# Minibinder design against a rice glutathione transferase

The target was a glutathione transferase from rice (*Oryza*).

Target sequence: MAPVKVFGPAMSTNVARVLVCLEEVGVEYELVNIDFKAMEHKSPEHLKRNPFGQMPAFQDGDLLLFESRAVGRYILRKYKTSEANLLREGNLTEAAMVDIGIEVEIHQYYPVISSIVYECLFNPAMYGVPTNQKVVDDSLEKLKKVLEVYEARLSQNTYLAGNFLSFVDLSHFPFTFYFMATPYASLLDKYPHVKAWWDGLAARPSIKKVTAAMVLPLKA

Starting binder sequence: SMTDEEITEQQRENLRSLMEYKRKVEERARETGEDTEAARNHVRILQSFIDFLLRQLAERAAERQQ

Predicted complex (target, then binder):
Amino acid sequence: MAPVKVFGPAMSTNVARVLVCLEEVGVEYELVNIDFKAMEHKSPEHLKRNPFGQMPAFQDGDLLLFESRAVGRYILRKYKTSEANLLREGNLTEAAMVDIGIEVEIHQYYPVISSIVYECLFNPAMYGVPTNQKVVDDSLEKLKKVLEVYEARLSQNTYLAGNFLSFVDLSHFPFTFYFMATPYASLLDKYPHVKAWWDGLAARPSIKKVTAAMVLPLKA
Amino acid sequence: SMTDEEITEQQRENLRSLMEYKRKVEERARETGEDTEAARNHVRILQSFIDFLLRQLAERAAERQQ
Repeated sequence: MAPVKVFGPAMSTNVARVLVCLEEVGVEYELVNIDFKAMEHKSPEHLKRNPFGQMPAFQDGDLLLFESRAVGRYILRKYKTSEANLLREGNLTEAAMVDIGIEVEIHQYYPVISSIVYECLFNPAMYGVPTNQKVVDDSLEKLKKVLEVYEARLSQNTYLAGNFLSFVDLSHFPFTFYFMATPYASLLDKYPHVKAWWDGLAARPSIKKVTAAMVLPLKA
Repeated sequence: SMTDEEITEQQRENLRSLMEYKRKVEERARETGEDTEAARNHVRILQSFIDFLLRQLAERAAERQQ
């Protein structure tokens, strides 16, 4: 059987979210680059894979999927083992906590941390535009409030959804990785349980492997 | 699947590319007289990412020595 395929650039946060799921469950995959600068993500061919012209897209035989968090759940469900049940299927309470954590990441964490990463790293590197410091400052204030909630939770649990690793933790990793490369990385030092949580994630073989390809998109 | 050595070499290549890009940004700012606050902020951010990659490489080396 041909390996599953992930379409998109290795540096993309949403591509990385899919890749870490595959690495955690030990599934072989092919990463098919999509040339963002050449607008390949908007090509007729790619639009058949992802109708919004975004990355990633994912292929498992005849099945085409998109939306990195939905793709992550598909992977973790299909390749679930007794050692790797990262959605906690079969335990209603734990699965509910995973579902809550996924929604929290989407609605509370992602909008705030992505604004900081885009303004500090991606927009200047890709387009040569200055950092909008007002957006960064406002987003940092919002991020502090989110981290206070996370700190309290992580003072009582090893991971965000409970005393078990889950997709919730994995889904946070790509933007957290890039955030640690901004001048504001030391913010996490104020939240020792969040810091310990991130250090533990960053030390995982899966995350080390995926992050090796996560670099700034540089202007030619 | 990538080995620890292959991961480290990829990070070194990333570091080299980023340092060269930063040098080009600095030179262009000097040559054009566009050494603005925005350009200086961009250079600081690129340096932050370089420092981050250096820390990652140092941590990997320390872990391998244990």

All structures and binding effects described here were computed, and none was measured.

## Step 1: F49L/F52Y

With F49L/F52Y in its second helix, the binder ranked worse than its parent, the starting design. Binder F49 had rested against target L121, Y178, A181 and L216, and F52 against target F177, M180 and A181. The variant could not be placed reliably. A smaller side chain at 49 or an added hydroxyl at 52 may have disturbed this largely nonpolar patch.

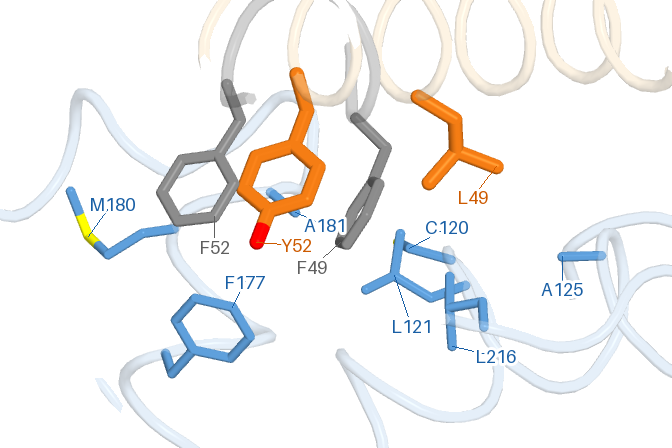
F49L/F52Y near target L121, F177, M180, A181 and L216, with old side chains gray, new ones orange and target residues blue. The close-ups each come from a single predicted structure, whose polar contacts are dashed; a bond that most other predictions lack is treated as absent in the text.

## Step 2: N14P/S48A

N14P/S48A was inferior by the score and gave no dependable binding mode. In the parent, N14 in the first helix hydrogen-bonded to the backbone of target A212, and S48 in the second to that of target A181 and T182. Neither replacement could supply those bonds. Proline also tends to disrupt helices, making it the likelier cause.

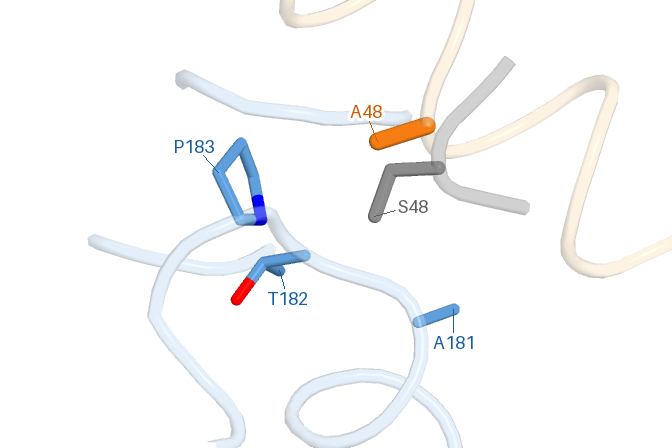
S48A beside target A181, T182 and P183.

## Step 3: F49H/R60K

The modelled interface deteriorated with F49H/R60K, and the binder's position became uncertain. Histidine put a polar ring where F49 had met hydrophobic target residues such as L121 and L216, a plausible mismatch. R60K retained a positive charge at a position that had lain near the like-charged target K208.

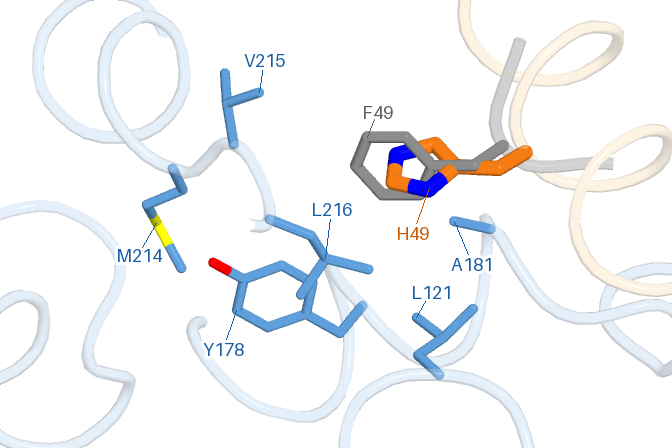
F49H among target L121, Y178, A181 and L216.

## Step 4: F52H

F52H alone ranked worse, again without a trustworthy placement. Target F177, M180 and A181 had offered binder F52 a nonpolar surface, which probably suited phenylalanine better than the smaller, more polar histidine.

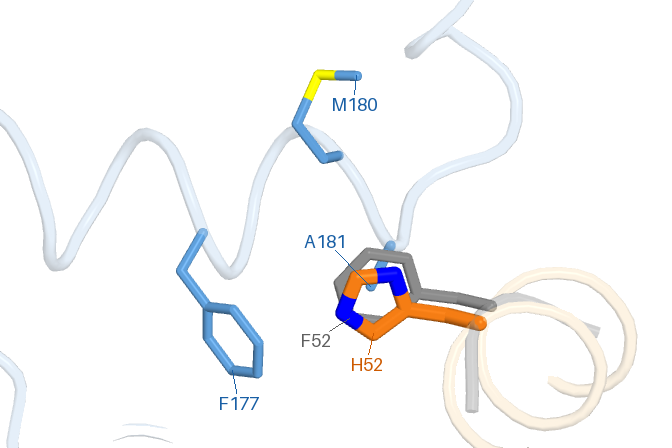
F52H next to target F177, M180 and A181.

## Step 5: A38Q/L54K

A38Q/L54K improved the modelled interface and became the parent. Neither position, both in the second helix, touched the target consistently before or after, so direct contacts did not explain the gain. Polar side chains may simply have suited these sites better.

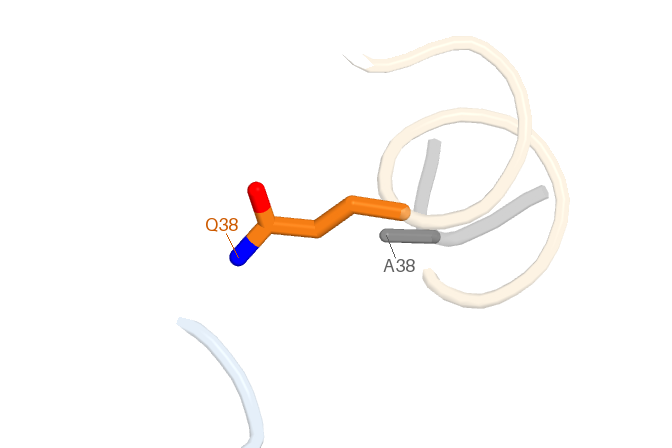
A38Q, with the old binder overlaid on the new pose and no target residue near enough to draw.

## Step 6: I45S

I45S ranked far better and was carried forward. In the second helix, I45 had lain against target C120, T131 and P183. Serine kept the C120 contact and formed a hydrogen bond with T131. Elsewhere, binder Y21, N41 and H42 gained contacts with target G128, Q133 and P130, respectively. The small polar residue probably both satisfied the threonine and let the binder settle against the surrounding loop.

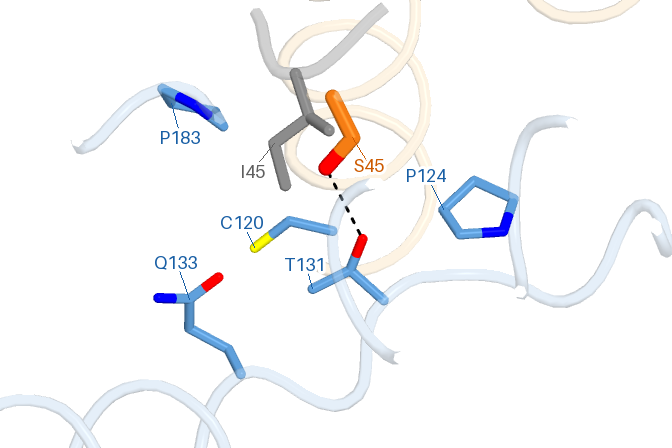
I45S with target C120, P124, T131, Q133 and P183.

## Step 7: R55L

By the score, R55L was inferior to the new parent. R55, in the second helix, had only grazed target M180, and leucine made no lasting contact. Binder R44 gained a hydrogen bond to target Q133 and L46 reached target A125, so the contacts accounted poorly for the decline. Arginine's reach or polarity may have mattered at this edge.

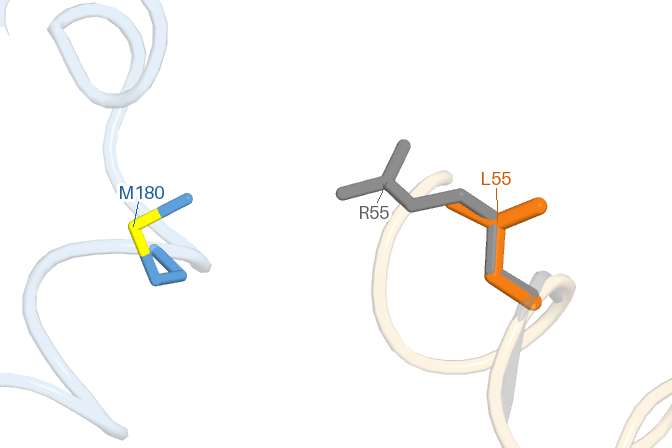
R55L near target M180.

## Step 8: N14V/H42W

N14V/H42W ranked worse. Valine touched target V215 and L218 but gave up the hydrogen bond that N14 made, in this parent, to the backbone of target L216. Tryptophan kept histidine's contacts with target P124 and P130, adding one with G128 and a bond to the P124 backbone. Binder I7, Y21 and F49 each lost a contact, while Y21 and L46 gained others. The missing N14 bond or the bulk of tryptophan could have been responsible.

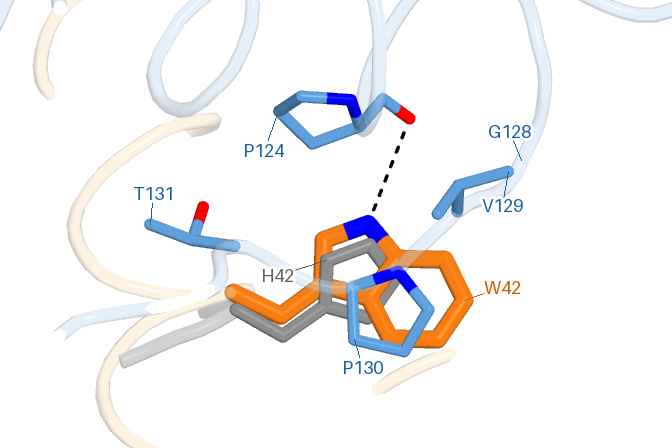
H42W alongside target P124, G128, V129, P130 and T131.

## Step 9: Q10Y/F52M

Under Q10Y/F52M, the modelled interface deteriorated. In the first helix, tyrosine added target A213 to the V215 contact of Q10. Methionine at 52 retained target F177 and A181 but lost M180. The binder shifted, rearranging its first-helix contacts and breaking the bond from N14 to target L216. The result fitted a preference for phenylalanine at 52, although the larger residue at 10 could also have displaced the binder.

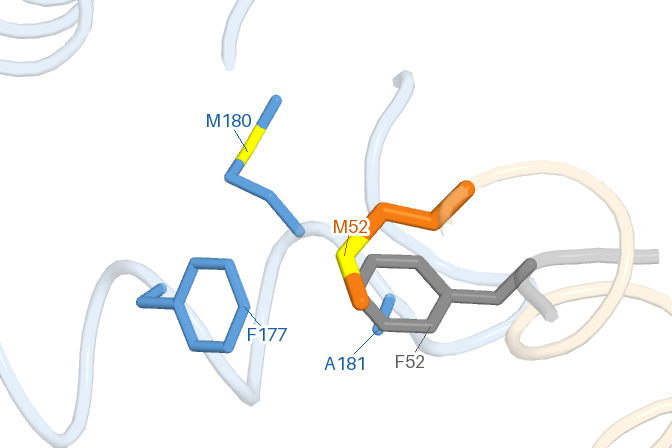
F52M facing target F177, M180 and A181.

## Step 10: N41D/E63Q

N41D/E63Q, both in the second helix, ranked far worse. Aspartate touched target Q133 as asparagine had, but brought a negative charge into the interface. Glutamine lost the salt bridge from E63 to target K208 and made no stable contact in its place. Either electrostatic change might have been costly, and this step did not separate them.

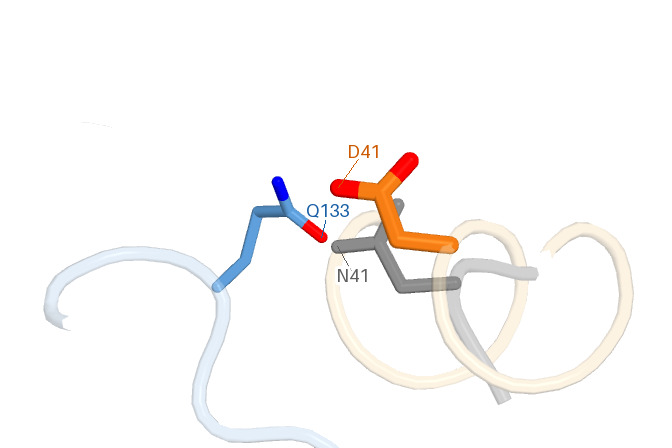
N41D beside target Q133.

## Step 11: R44P

R44P proved inferior by the score. Binder R44 had lain against target P183 and hydrogen-bonded to Y184, whereas proline only brushed P183. Losing these interactions probably compounded the strain of a proline within the second helix.

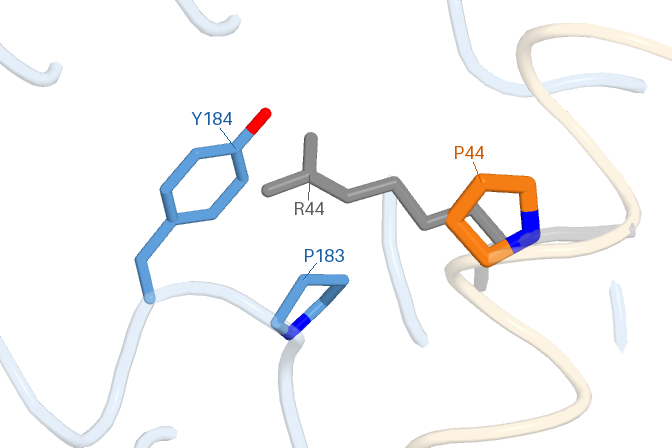
R44P near target P183 and Y184.

## Step 12: Q10A/S17I

The modelled interface improved with Q10A/S17I, which became the parent. Both changes lay in the first helix. S17 had scarcely reached target K219, but isoleucine nestled against L218, K219 and A220 at the target's C-terminal end. Alanine at 10 kept only a faint contact with target V215, and binder I7, Q11 and F49 each lost a contact. The new hydrophobic packing at 17 was the likelier source of the gain, though it was not tested alone.

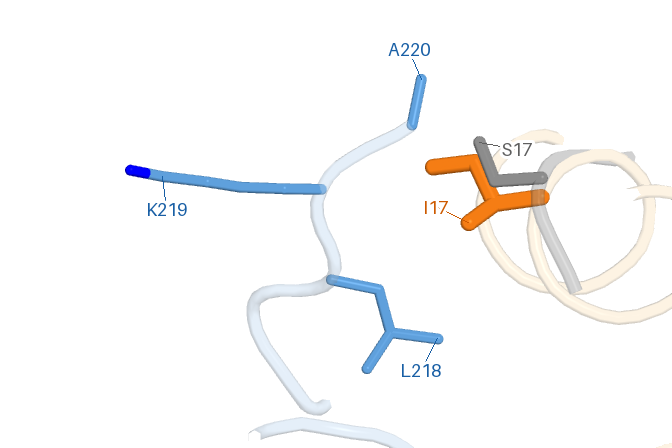
S17I against target L218, K219 and A220.

## Step 13: Y21K

Y21K ranked about level with the parent, which was retained. In the first helix, Y21 had touched target G128 and hydrogen-bonded to its backbone, while lysine bonded to the backbone of target K219. Binder S45 gained a contact with target P124, and N41, H42 and L46 each lost one. One backbone bond apparently substituted for the other.

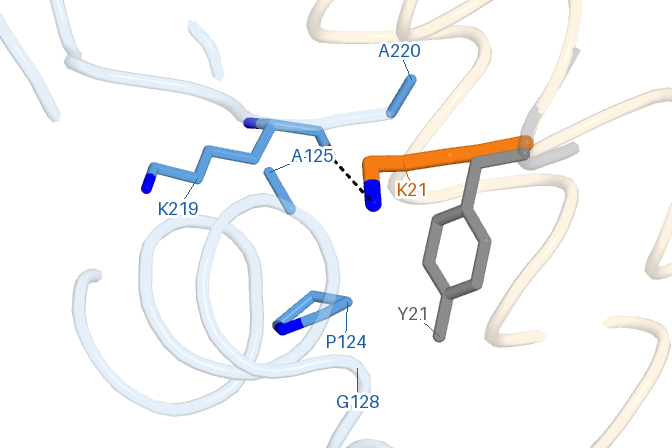
Y21K with target P124, A125, G128, K219 and A220.

## Step 14: Y21D/Q38I

Y21D/Q38I was inferior by the score. Aspartate touched target L218 but lost the bond to G128. Binder Q38 by now rested on target P130, whereas isoleucine only skimmed target Y127 and G128. The binder moved, and N14 exchanged its backbone partner from target L216 to A212. Unlike tyrosine or lysine, charged aspartate cannot donate a hydrogen bond, which may have contributed alongside the lost P130 contact.

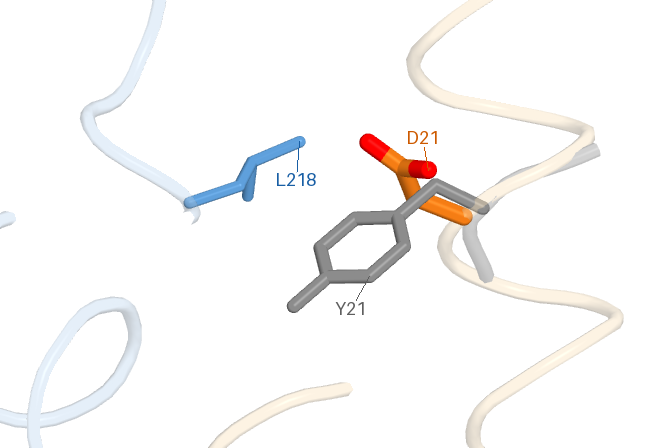
Y21D near target L218, with the old binder overlaid on the new pose.

## Step 15: E13R

E13R left the ranking essentially unchanged and was not kept. E13, in the first helix, had no persistent target contact, while arginine reached the backbone of target L218. This added hydrogen bond may have been too peripheral to repay the cost of ordering a flexible side chain.

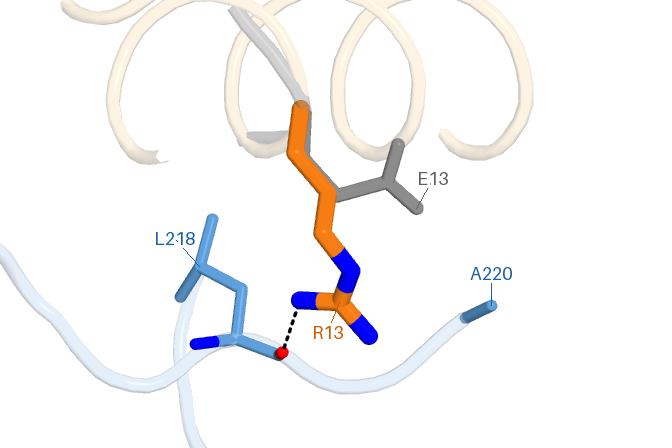
E13R near target L218 and A220.

## Step 16: Y21K/S48A

Y21K/S48A was comparable to the parent by the score and was set aside. Lysine again traded the backbone of target G128 for that of K219. Alanine lost the bonds from S48 to the backbone of target A181 and T182 but still touched T182 and P183. Because Y21K alone had been neutral, the serine hydroxyl appeared dispensable here, consistent with proline being the main problem in step 2.

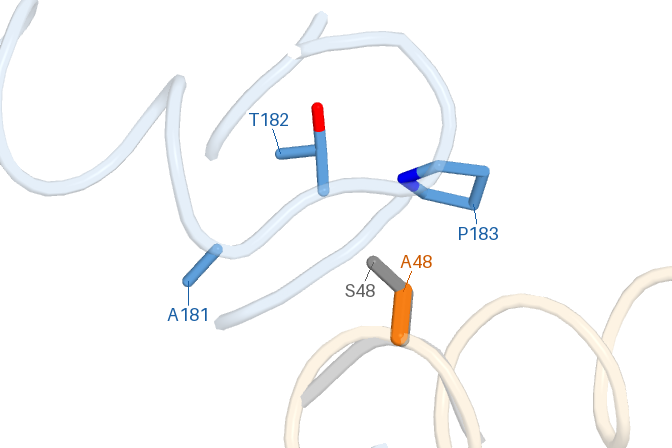
S48A against target A181, T182 and P183.

## Step 17: F49I/E63L

The modelled interface neither improved nor deteriorated appreciably with F49I/E63L, and the parent stayed. Isoleucine kept the contact with target L121 but lost those with A125 and L216, along with a backbone-to-backbone bond to A181. Leucine abolished the salt bridge to target K208. The contacts did not explain why these losses were tolerated. The result suggested that the salt bridge was not essential, pointing toward N41D as the larger liability in step 10.

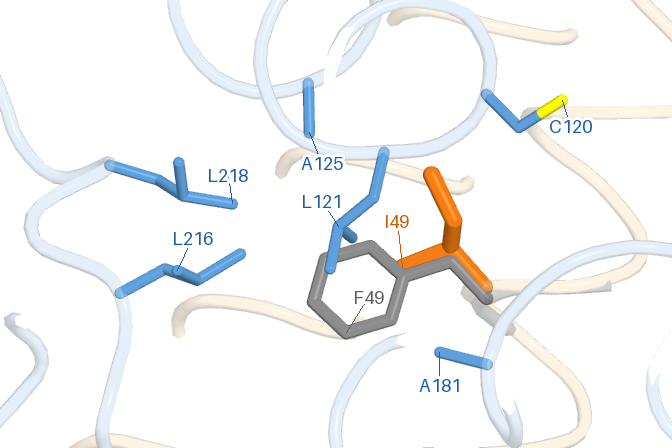
F49I among target L121, A125, A181, L216 and L218.

## Step 18: H42F/S48A

H42F/S48A ranked much the same as the parent and was not adopted. Phenylalanine extended histidine's contacts with target P124 and P130 to G128 and V129, while alanine again touched target T182 and P183 without the serine's hydrogen bonds. Broader coverage of the loop around target G128 brought no evident predicted benefit.

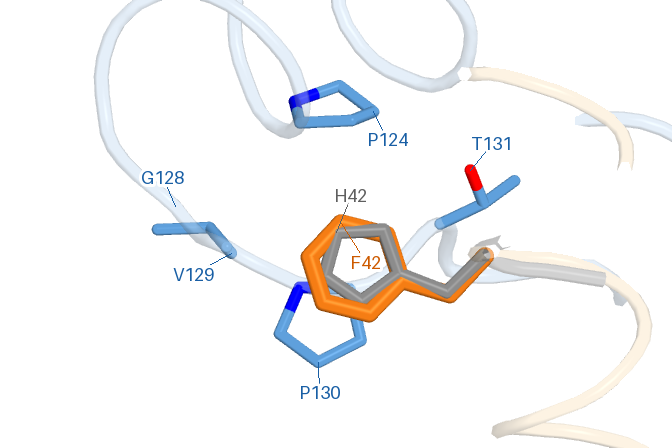
H42F alongside target P124, G128, V129, P130 and T131.

## Final design

The best design was that of step 12, carrying Q10A/S17I/A38Q/I45S/L54K. It ranked far better than the start, and its interface was predicted with confidence.

Final binder sequence: SMTDEEITEAQRENLRILMEYKRKVEERARETGEDTEQARNHVRSLQSFIDFLKRQLAERAAERQQ

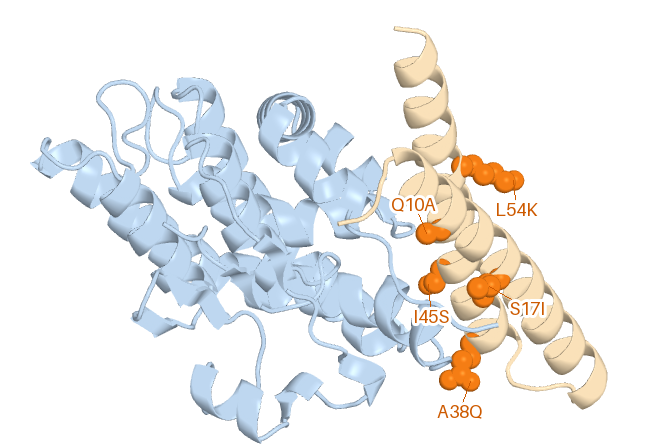
The final complex, with the target pale blue, the binder pale orange and side chains that differ from the start as orange spheres.

## What the predictions favored

On the second helix, the predictions favored a small polar residue at binder position 45, where serine bonded to target T131 and gave the largest single-change gain. They also favored phenylalanine at 52 against target F177, M180 and A181, and arginine at 44 and 55. Position 49, against target L121, appeared to need a hydrophobic residue: isoleucine was tolerated late on, although an early paired change to leucine ranked worse. Serine or alanine served at 48, and histidine or phenylalanine at 42.

On the first helix, the preferred design placed isoleucine at 17 against target L218 to A220, asparagine at 14 to bond with the target backbone, and alanine at 10. Tyrosine or lysine, both hydrogen-bond donors, suited 21.

The models argued against proline within the helices and histidine at 52. Less certainly, because they were tested in pairs, they disfavored histidine at 49, tyrosine or methionine at 52, and aspartate at 21 or 41. Extra contacts at positions 13 and 42 did not improve predicted binding.